# Mutational analysis of an antibody Fv against a DUF951 protein

The binder covered a surface of β-strands and adjoining loops on a DUF951 domain-containing protein from Tissierellia. On this surface, exposed hydrophobic side chains lay among lysines and acidic residues.

Target sequence: MKILKYFEGEIVTLKKPHACGENRWKILKKGVDVKLQCEECGKIVSLERIEFERRIRRILLDTGKWIAIVNRE

Starting Fv: VH: EVQLLESGGGLVQPGGSLRLSCAASGFAFSFSTMNWVRQAPGKGLEWVSSISGSGSLTYYADSLKGRFTISRDNSKNTLYLQMNSLRAEDTAVYYCARELRLSLYIWGQGTLVTVSS VL: QSVLTQPPSASGTPGQRVTISCTGTSSNSFRDGVFSWYQQLPGTAPKLLIYGNNIRPSGVPNRFSGSKSGTSASLAISGLRSEDFADYYCGTFDVSTPSTVFGGGTRLEIK

This is the structural model for those sequences.
Amino acid sequence: MKILKYFEGEIVTLKKPHACGENRWKILKKGVDVKLQCEECGKIVSLERIEFERRIRRILLDTGKWIAIVNRE
Amino acid sequence: EVQLLESGGGLVQPGGSLRLSCAASGFAFSFSTMNWVRQAPGKGLEWVSSISGSGSLTYYADSLKGRFTISRDNSKNTLYLQMNSLRAEDTAVYYCARELRLSLYIWGQGTLVTVSS
Amino acid sequence: QSVLTQPPSASGTPGQRVTISCTGTSSNSFRDGVFSWYQQLPGTAPKLLIYGNNIRPSGVPNRFSGSKSGTSASLAISGLRSEDFADYYCGTFDVSTPSTVFGGGTRLEIK
Repeated sequence: MKILKYFEGEIVTLKKPHACGENRWKILKKGVDVKLQCEECGKIVSLERIEFERRIRRILLDTGKWIAIVNRE
Repeated sequence: EVQLLESGGGLVQPGGSLRLSCAASGFAFSFSTMNWVRQAPGKGLEWVSSISGSGSLTYYADSLKGRFTISRDNSKNTLYLQMNSLRAEDTAVYYCARELRLSLYIWGQGTLVTVSS
Repeated sequence: QSVLTQPPSASGTPGQRVTISCTGTSSNSFRDGVFSWYQQLPGTAPKLLIYGNNIRPSGVPNRFSGSKSGTSASLAISGLRSEDFADYYCGTFDVSTPSTVFGGGTRLEIK
């Protein structure tokens, strides 16, 4: 089982974008549920952690580079 | 090297307006949440405002009562704070700060705003 | 409004250890919250010392450490030095605003 590395305040993409068309999500809380805020419209959604980890695709590094979440060390 | 440089502070009369700028370099500005924090002389830190990387989400401290507007120009890597209807209690050093991991990771040196008749 | 309480002052002697507390209200946002600590030397801008409750950014000496228990956080400074004379602020991210909330600050005196 691969442990995915992500932290509160980081920006990620999911398998499908939000209904508003945006796919940048800010992680506001990392617990049993993960709270995500859409970076365009501000809507906050909660996903169970296992469901979030099934949907996450890419993460934005401090350098401004996007990488696949599975490649994050 | 990550740098933030505030400018635009000065002496202004009550009721006046002033626009602060924060020039950013060394990081992906357009993807970063940016914040303004102020500190009145001899007092603690007070969060003022924040803006999302795209600029579409803005937030303000309740104490501002709609007098301030945060904005950004991502083509110039610059953050702004428009301050209107200034009062004596707005006298403070104003800092811009880059948010990372829900913390204010990098701070500028600050710019002083003095509101006095 | 400040919902994070810090003592207004603390003191210690060179070489000793001091702890500065930061207590939030008993709301769930602080119980689950992530605390940060900022140092402000006289006449300078704040600098991040601790984020994620206990993580030091690059360049912060390991004699600074953070911890959290419930809605309370602590900054510990061991091996006190005269250059540690500063104001220290705790902060936490409040999801409801959403923004950083600061404590009132603690003035640390050396001797």

Heavy- and light-chain residues carry the prefixes H: and L:, target residues carry none, and numbering is sequential along each chain. All structures and effects described here were predicted computationally, and none was tested experimentally.

## Step 1: L:V34Y

L:V34, in CDR-L1, only grazed E8. The predicted effect of L:V34Y on target engagement was neutral, and the starting design remained the current lead. The tyrosine packed against E8, but a ring laid against a charged loop residue apparently added little.

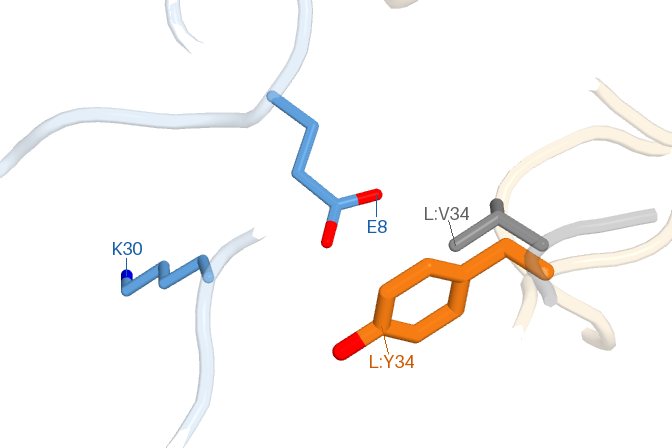
L:V34Y near E8 and K30, with the old side chain in gray, the new one in orange and target residues in blue. Throughout, dashed lines are the polar contacts of just the one model drawn; the text follows the consensus of the predictions, so the two can differ.

## Step 2: L:V95I

In CDR-L3, L:V95 rested against the strand residue L28. L:V95I was predicted to favor complex formation and was carried forward. Isoleucine kept the same partner, and its extra carbon probably fitted this hydrophobic spot more fully.

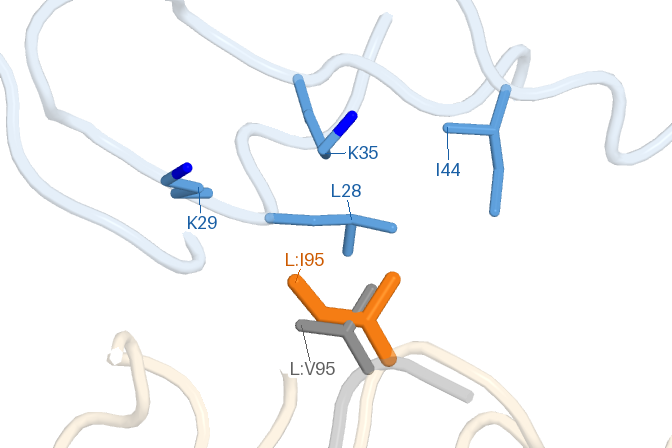
L:V95I with target residues L28, K29, K35 and I44.

## Step 3: H:A28P

H:A28, in CDR-H1, made glancing contact with D62, T63 and G64. H:A28P left the modelled hold on the target about as it was, and alanine was retained. Proline settled against T63 and G64, which suggested that closer packing here was of little value.

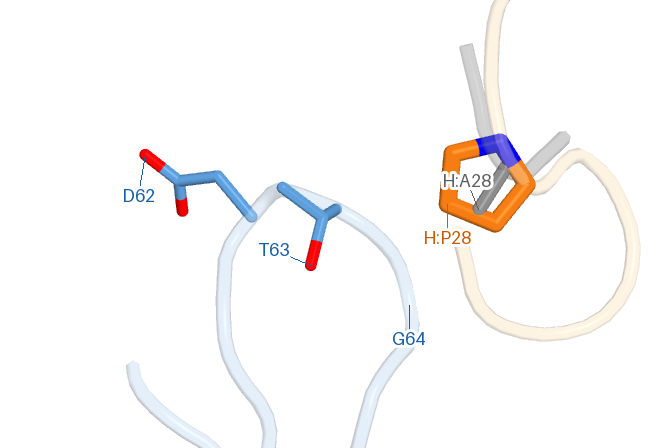
H:A28P beside target residues D62, T63 and G64.

## Step 4: H:E99L

H:E99, in CDR-H3, formed a salt bridge with K26. The H:E99L variant was predicted to bind worse than the current lead and was set aside. Leucine scarcely reached K26, and L:F93 also lost its packing against L28. The likeliest cost was the removal of the lysine's countercharge.

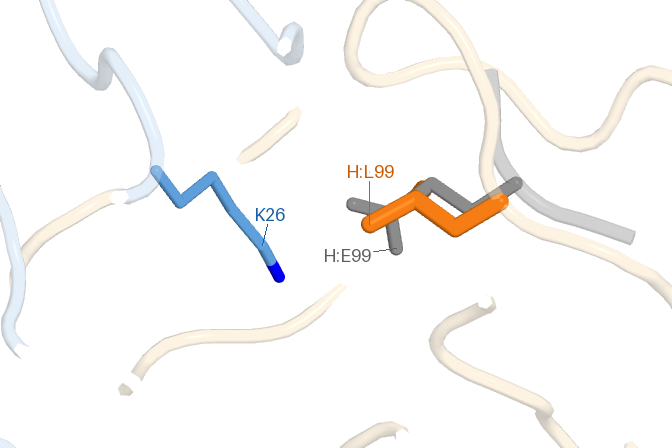
H:E99L and target residue K26.

## Step 5: H:L57Y/H:R101D

H:L57, in CDR-H2, lay against E39, C41 and G42, while H:R101, in CDR-H3, contacted F7 and sat near the like-charged R72. Bearing H:L57Y/H:R101D, the binder was expected to bind far less strongly, and neither mutation was kept. The complex could not be modelled reliably, so no new contacts could be assigned. A bulky ring or the charge reversal might have been responsible, but this step did not separate them.

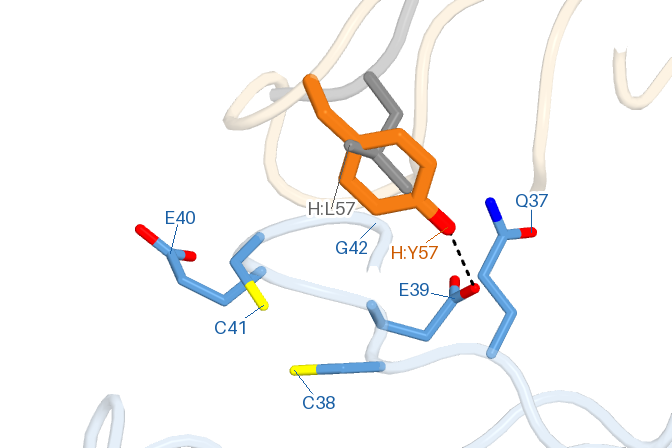
H:L57Y with the target segment from Q37 to G42.

## Step 6: H:S56K

H:S56, in CDR-H2, was hydrogen-bonded to the backbone of E39. The net result of H:S56K was improved predicted binding, and the variant became the current lead. Lysine lay along E40 and formed a salt bridge with it. A long, positive side chain probably suited this acidic loop better than a short hydroxyl-bearing one.

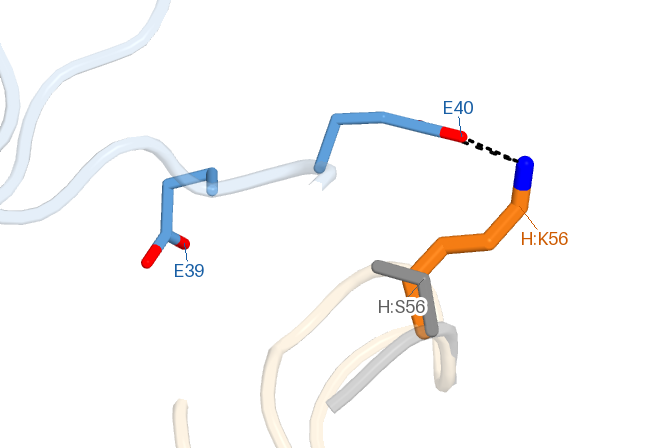
H:S56K beside target residues E39 and E40.

## Step 7: H:L102D

H:L102, in CDR-H3, packed against E8, G9 and L28. With H:L102D, computed target engagement fell sharply, and the mutation was discarded. No dependable binding arrangement emerged. Plausibly, a carboxylate was both repelled by E8 and costly to bury beside L28.

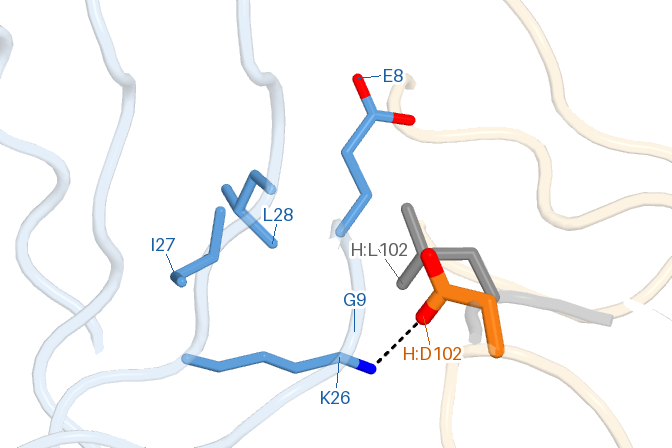
H:L102D among target residues E8, G9, K26, I27 and L28.

## Step 8: L:F93L

The ring of L:F93, in CDR-L3, also rested on L28. L:F93L was predicted to disfavor complex formation, so phenylalanine stayed. Leucine made only marginal contact with L28, presumably because it was too small to cover the same surface.

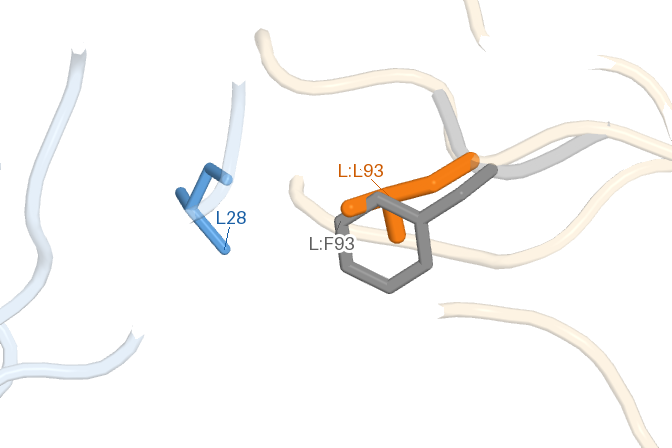
L:F93L and target residue L28.

## Step 9: H:L102H

H:L102H replaced the CDR-H3 leucine that contacted E8, G9 and L28. It left the predicted hold on the target essentially unchanged and was not adopted. Histidine preserved these contacts, although L:F93 no longer packed against L28, a loss that carried no evident penalty here. Set beside the aspartate result, this suggested that the position tolerated a largely neutral polar ring but not a short, negative side chain.

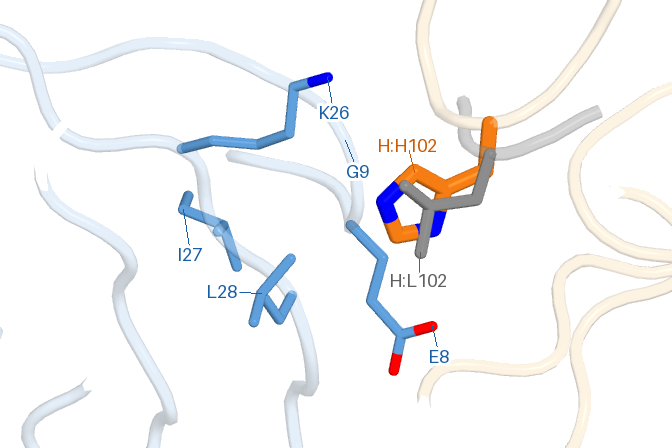
H:L102H among target residues E8, G9, K26, I27 and L28.

## Step 10: H:L57H

In the current lead, H:L57 of CDR-H2 touched E39 and G42. The H:L57H variant was modelled as binding far worse and was dropped. Histidine nevertheless packed against E39, E40 and G42 and formed a hydrogen bond to the E39 backbone. The contacts therefore did not explain the loss.

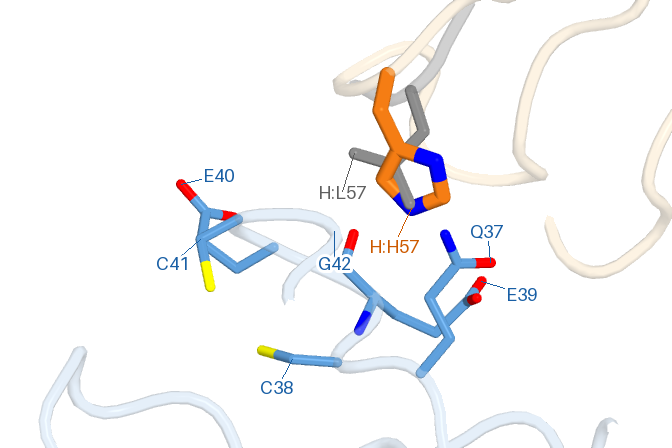
H:L57H with the target segment from Q37 to G42.

## Step 11: H:F31R

H:F31, in CDR-H1, lay against L60 and G64. Carrying H:F31R, the binder was expected to bind less strongly, and the current lead stood. Arginine kept both partners and added a hydrogen bond to the G64 backbone. That bond probably failed to compensate for replacing an aromatic ring with a charged group beside the hydrophobic L60.

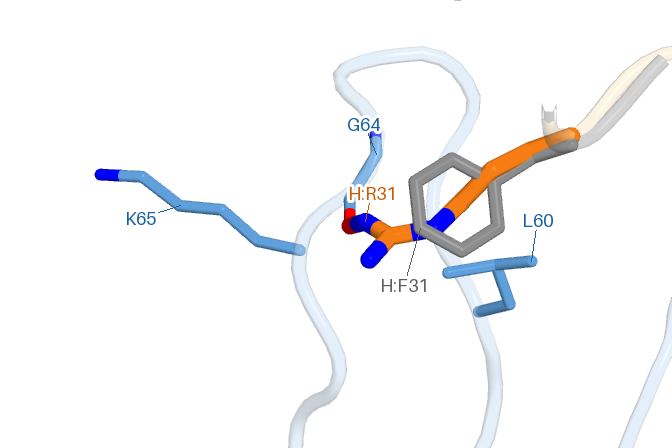
H:F31R near target residues L60, G64 and K65.

## Step 12: H:S54H

H:S54, in CDR-H2, only brushed R24 and E39. On balance, H:S54H left predicted binding about the same and was not carried forward. Histidine packed against both residues and formed a hydrogen bond to the E39 backbone. These polar interactions may have done little more than replace those with water.

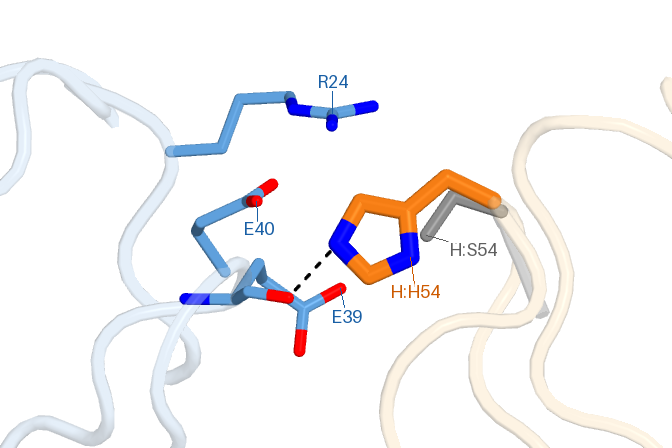
H:S54H near target residues R24, E39 and E40.

## Step 13: H:L57M

H:L57M put an unbranched side chain in place of the CDR-H2 leucine lying on E39 and G42. Its computed effect was a large reduction in target engagement, and leucine was retained. Methionine contacted E39, C41 and G42, while the hydrogen bond from H:T33 to K26 disappeared. Because both a polar and a hydrophobic replacement fared badly, the particular shape of leucine may have helped to seat the heavy chain.

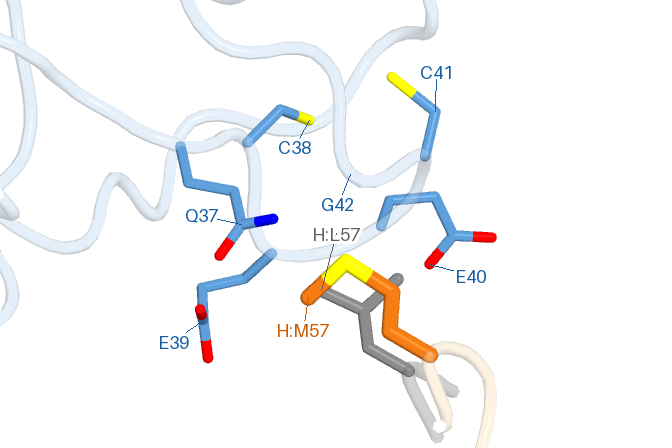
H:L57M with the target segment from Q37 to G42.

## Step 14: H:F31I/H:E99Y

This step altered both H:F31, which packed against L60 and G64, and H:E99, the salt-bridge partner of K26. H:F31I/H:E99Y was predicted to disfavor complex formation strongly and was rejected. The binder could not be placed on the target with confidence. Losing the ring at one site and the charge at the other may have compounded the costs seen in steps 11 and 4, although each mutation's share was unknown.

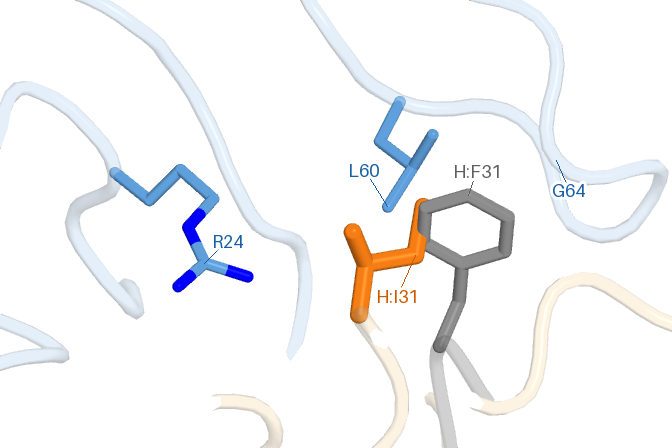
H:F31I near target residues R24, L60 and G64.

## Step 15: H:Y59N

H:Y59, in CDR-H2, formed a hydrogen bond with Q37. H:Y59N tightened the modelled hold on the target and entered the current lead. Asparagine made no persistent target contact, but H:L57 now packed against Q37. The benefit was thus probably indirect, with removal of the ring letting the nearby leucine settle closer.

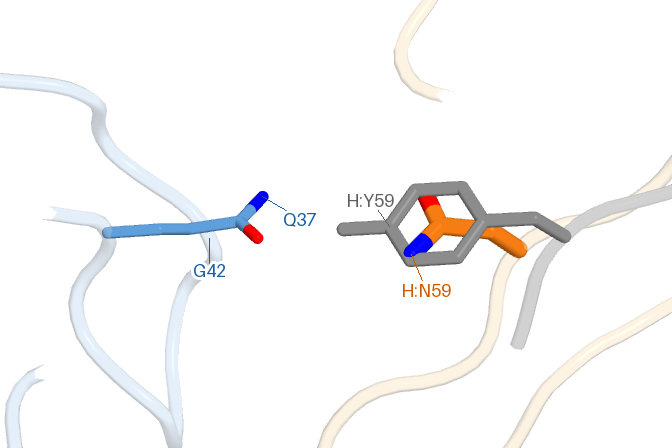
H:Y59N with target residues Q37 and G42.

## Step 16: H:S54R/L:P98L

H:S54, in CDR-H2, lightly touched R24, and L:P98, in CDR-L3, just reached Q37. The H:S54R/L:P98L variant was predicted to bind better, and both mutations were kept. Arginine formed a salt bridge with E22 and packed against R24 despite their like charges. The new leucine contacted I44, while H:L102 lost its packing against L28. The ion pair, the hydrophobic contact or both could have produced the gain, since neither mutation was tried alone.

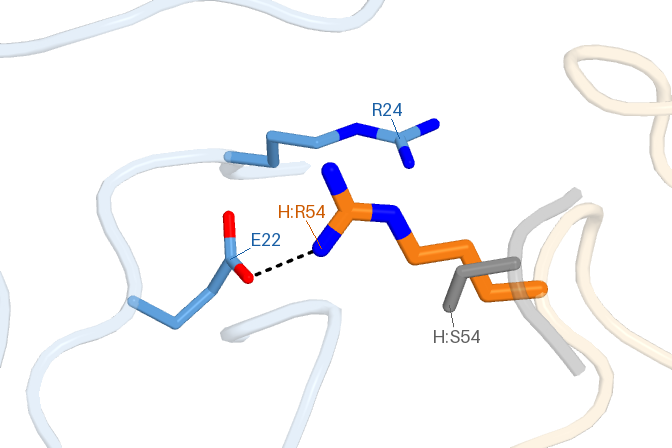
H:S54R beside target residues E22 and R24.

## The combined design: H:S54R/H:S56K/H:Y59N/L:V95I/L:P98L

The best design overall carried these five mutations. It was predicted to bind far better than the starting Fv, and its interface was modelled with confidence.

Final Fv: VH: EVQLLESGGGLVQPGGSLRLSCAASGFAFSFSTMNWVRQAPGKGLEWVSSISGRGKLTNYADSLKGRFTISRDNSKNTLYLQMNSLRAEDTAVYYCARELRLSLYIWGQGTLVTVSS VL: QSVLTQPPSASGTPGQRVTISCTGTSSNSFRDGVFSWYQQLPGTAPKLLIYGNNIRPSGVPNRFSGSKSGTSASLAISGLRSEDFADYYCGTFDISTLSTVFGGGTRLEIK

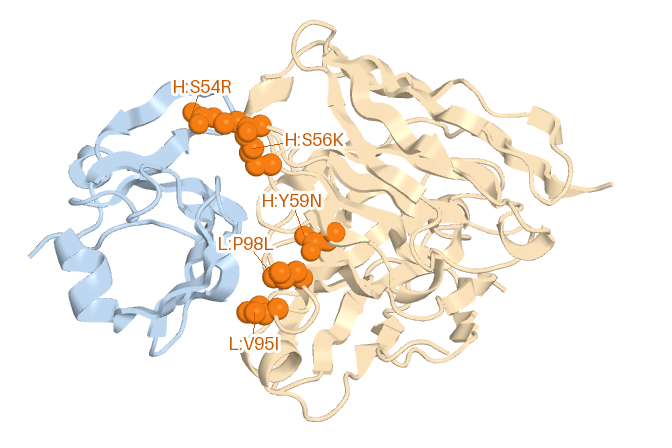
The whole final complex, with the target in pale blue, the binder in pale orange and side chains that differ from the start as orange spheres.

Taken together, the predictions favored a binder that covered the exposed hydrophobic strand residues: phenylalanine at L:93 and isoleucine at L:95 over L28, and phenylalanine at H:31 over L60. They also favored complementary charges, namely glutamate at H:99 for K26 and lysine at H:56 for E40. Arginine at H:54, facing E22, and leucine at L:98, facing I44, were supported only as a pair. Along the segment from Q37 to G42, leucine was the preferred residue at H:57, and asparagine outperformed tyrosine at H:59. The contacts of H:T33 with K26 and L:D32 with K29 appeared in both the starting and final models but were not probed directly.

The predictions argued against replacing H:L57, placing an acid at H:102, removing the charge of H:E99, shrinking L:F93 or putting arginine at H:31. Extra contact alone was a poor guide, since it brought no predicted gain with L:V34Y, H:A28P or H:S54H.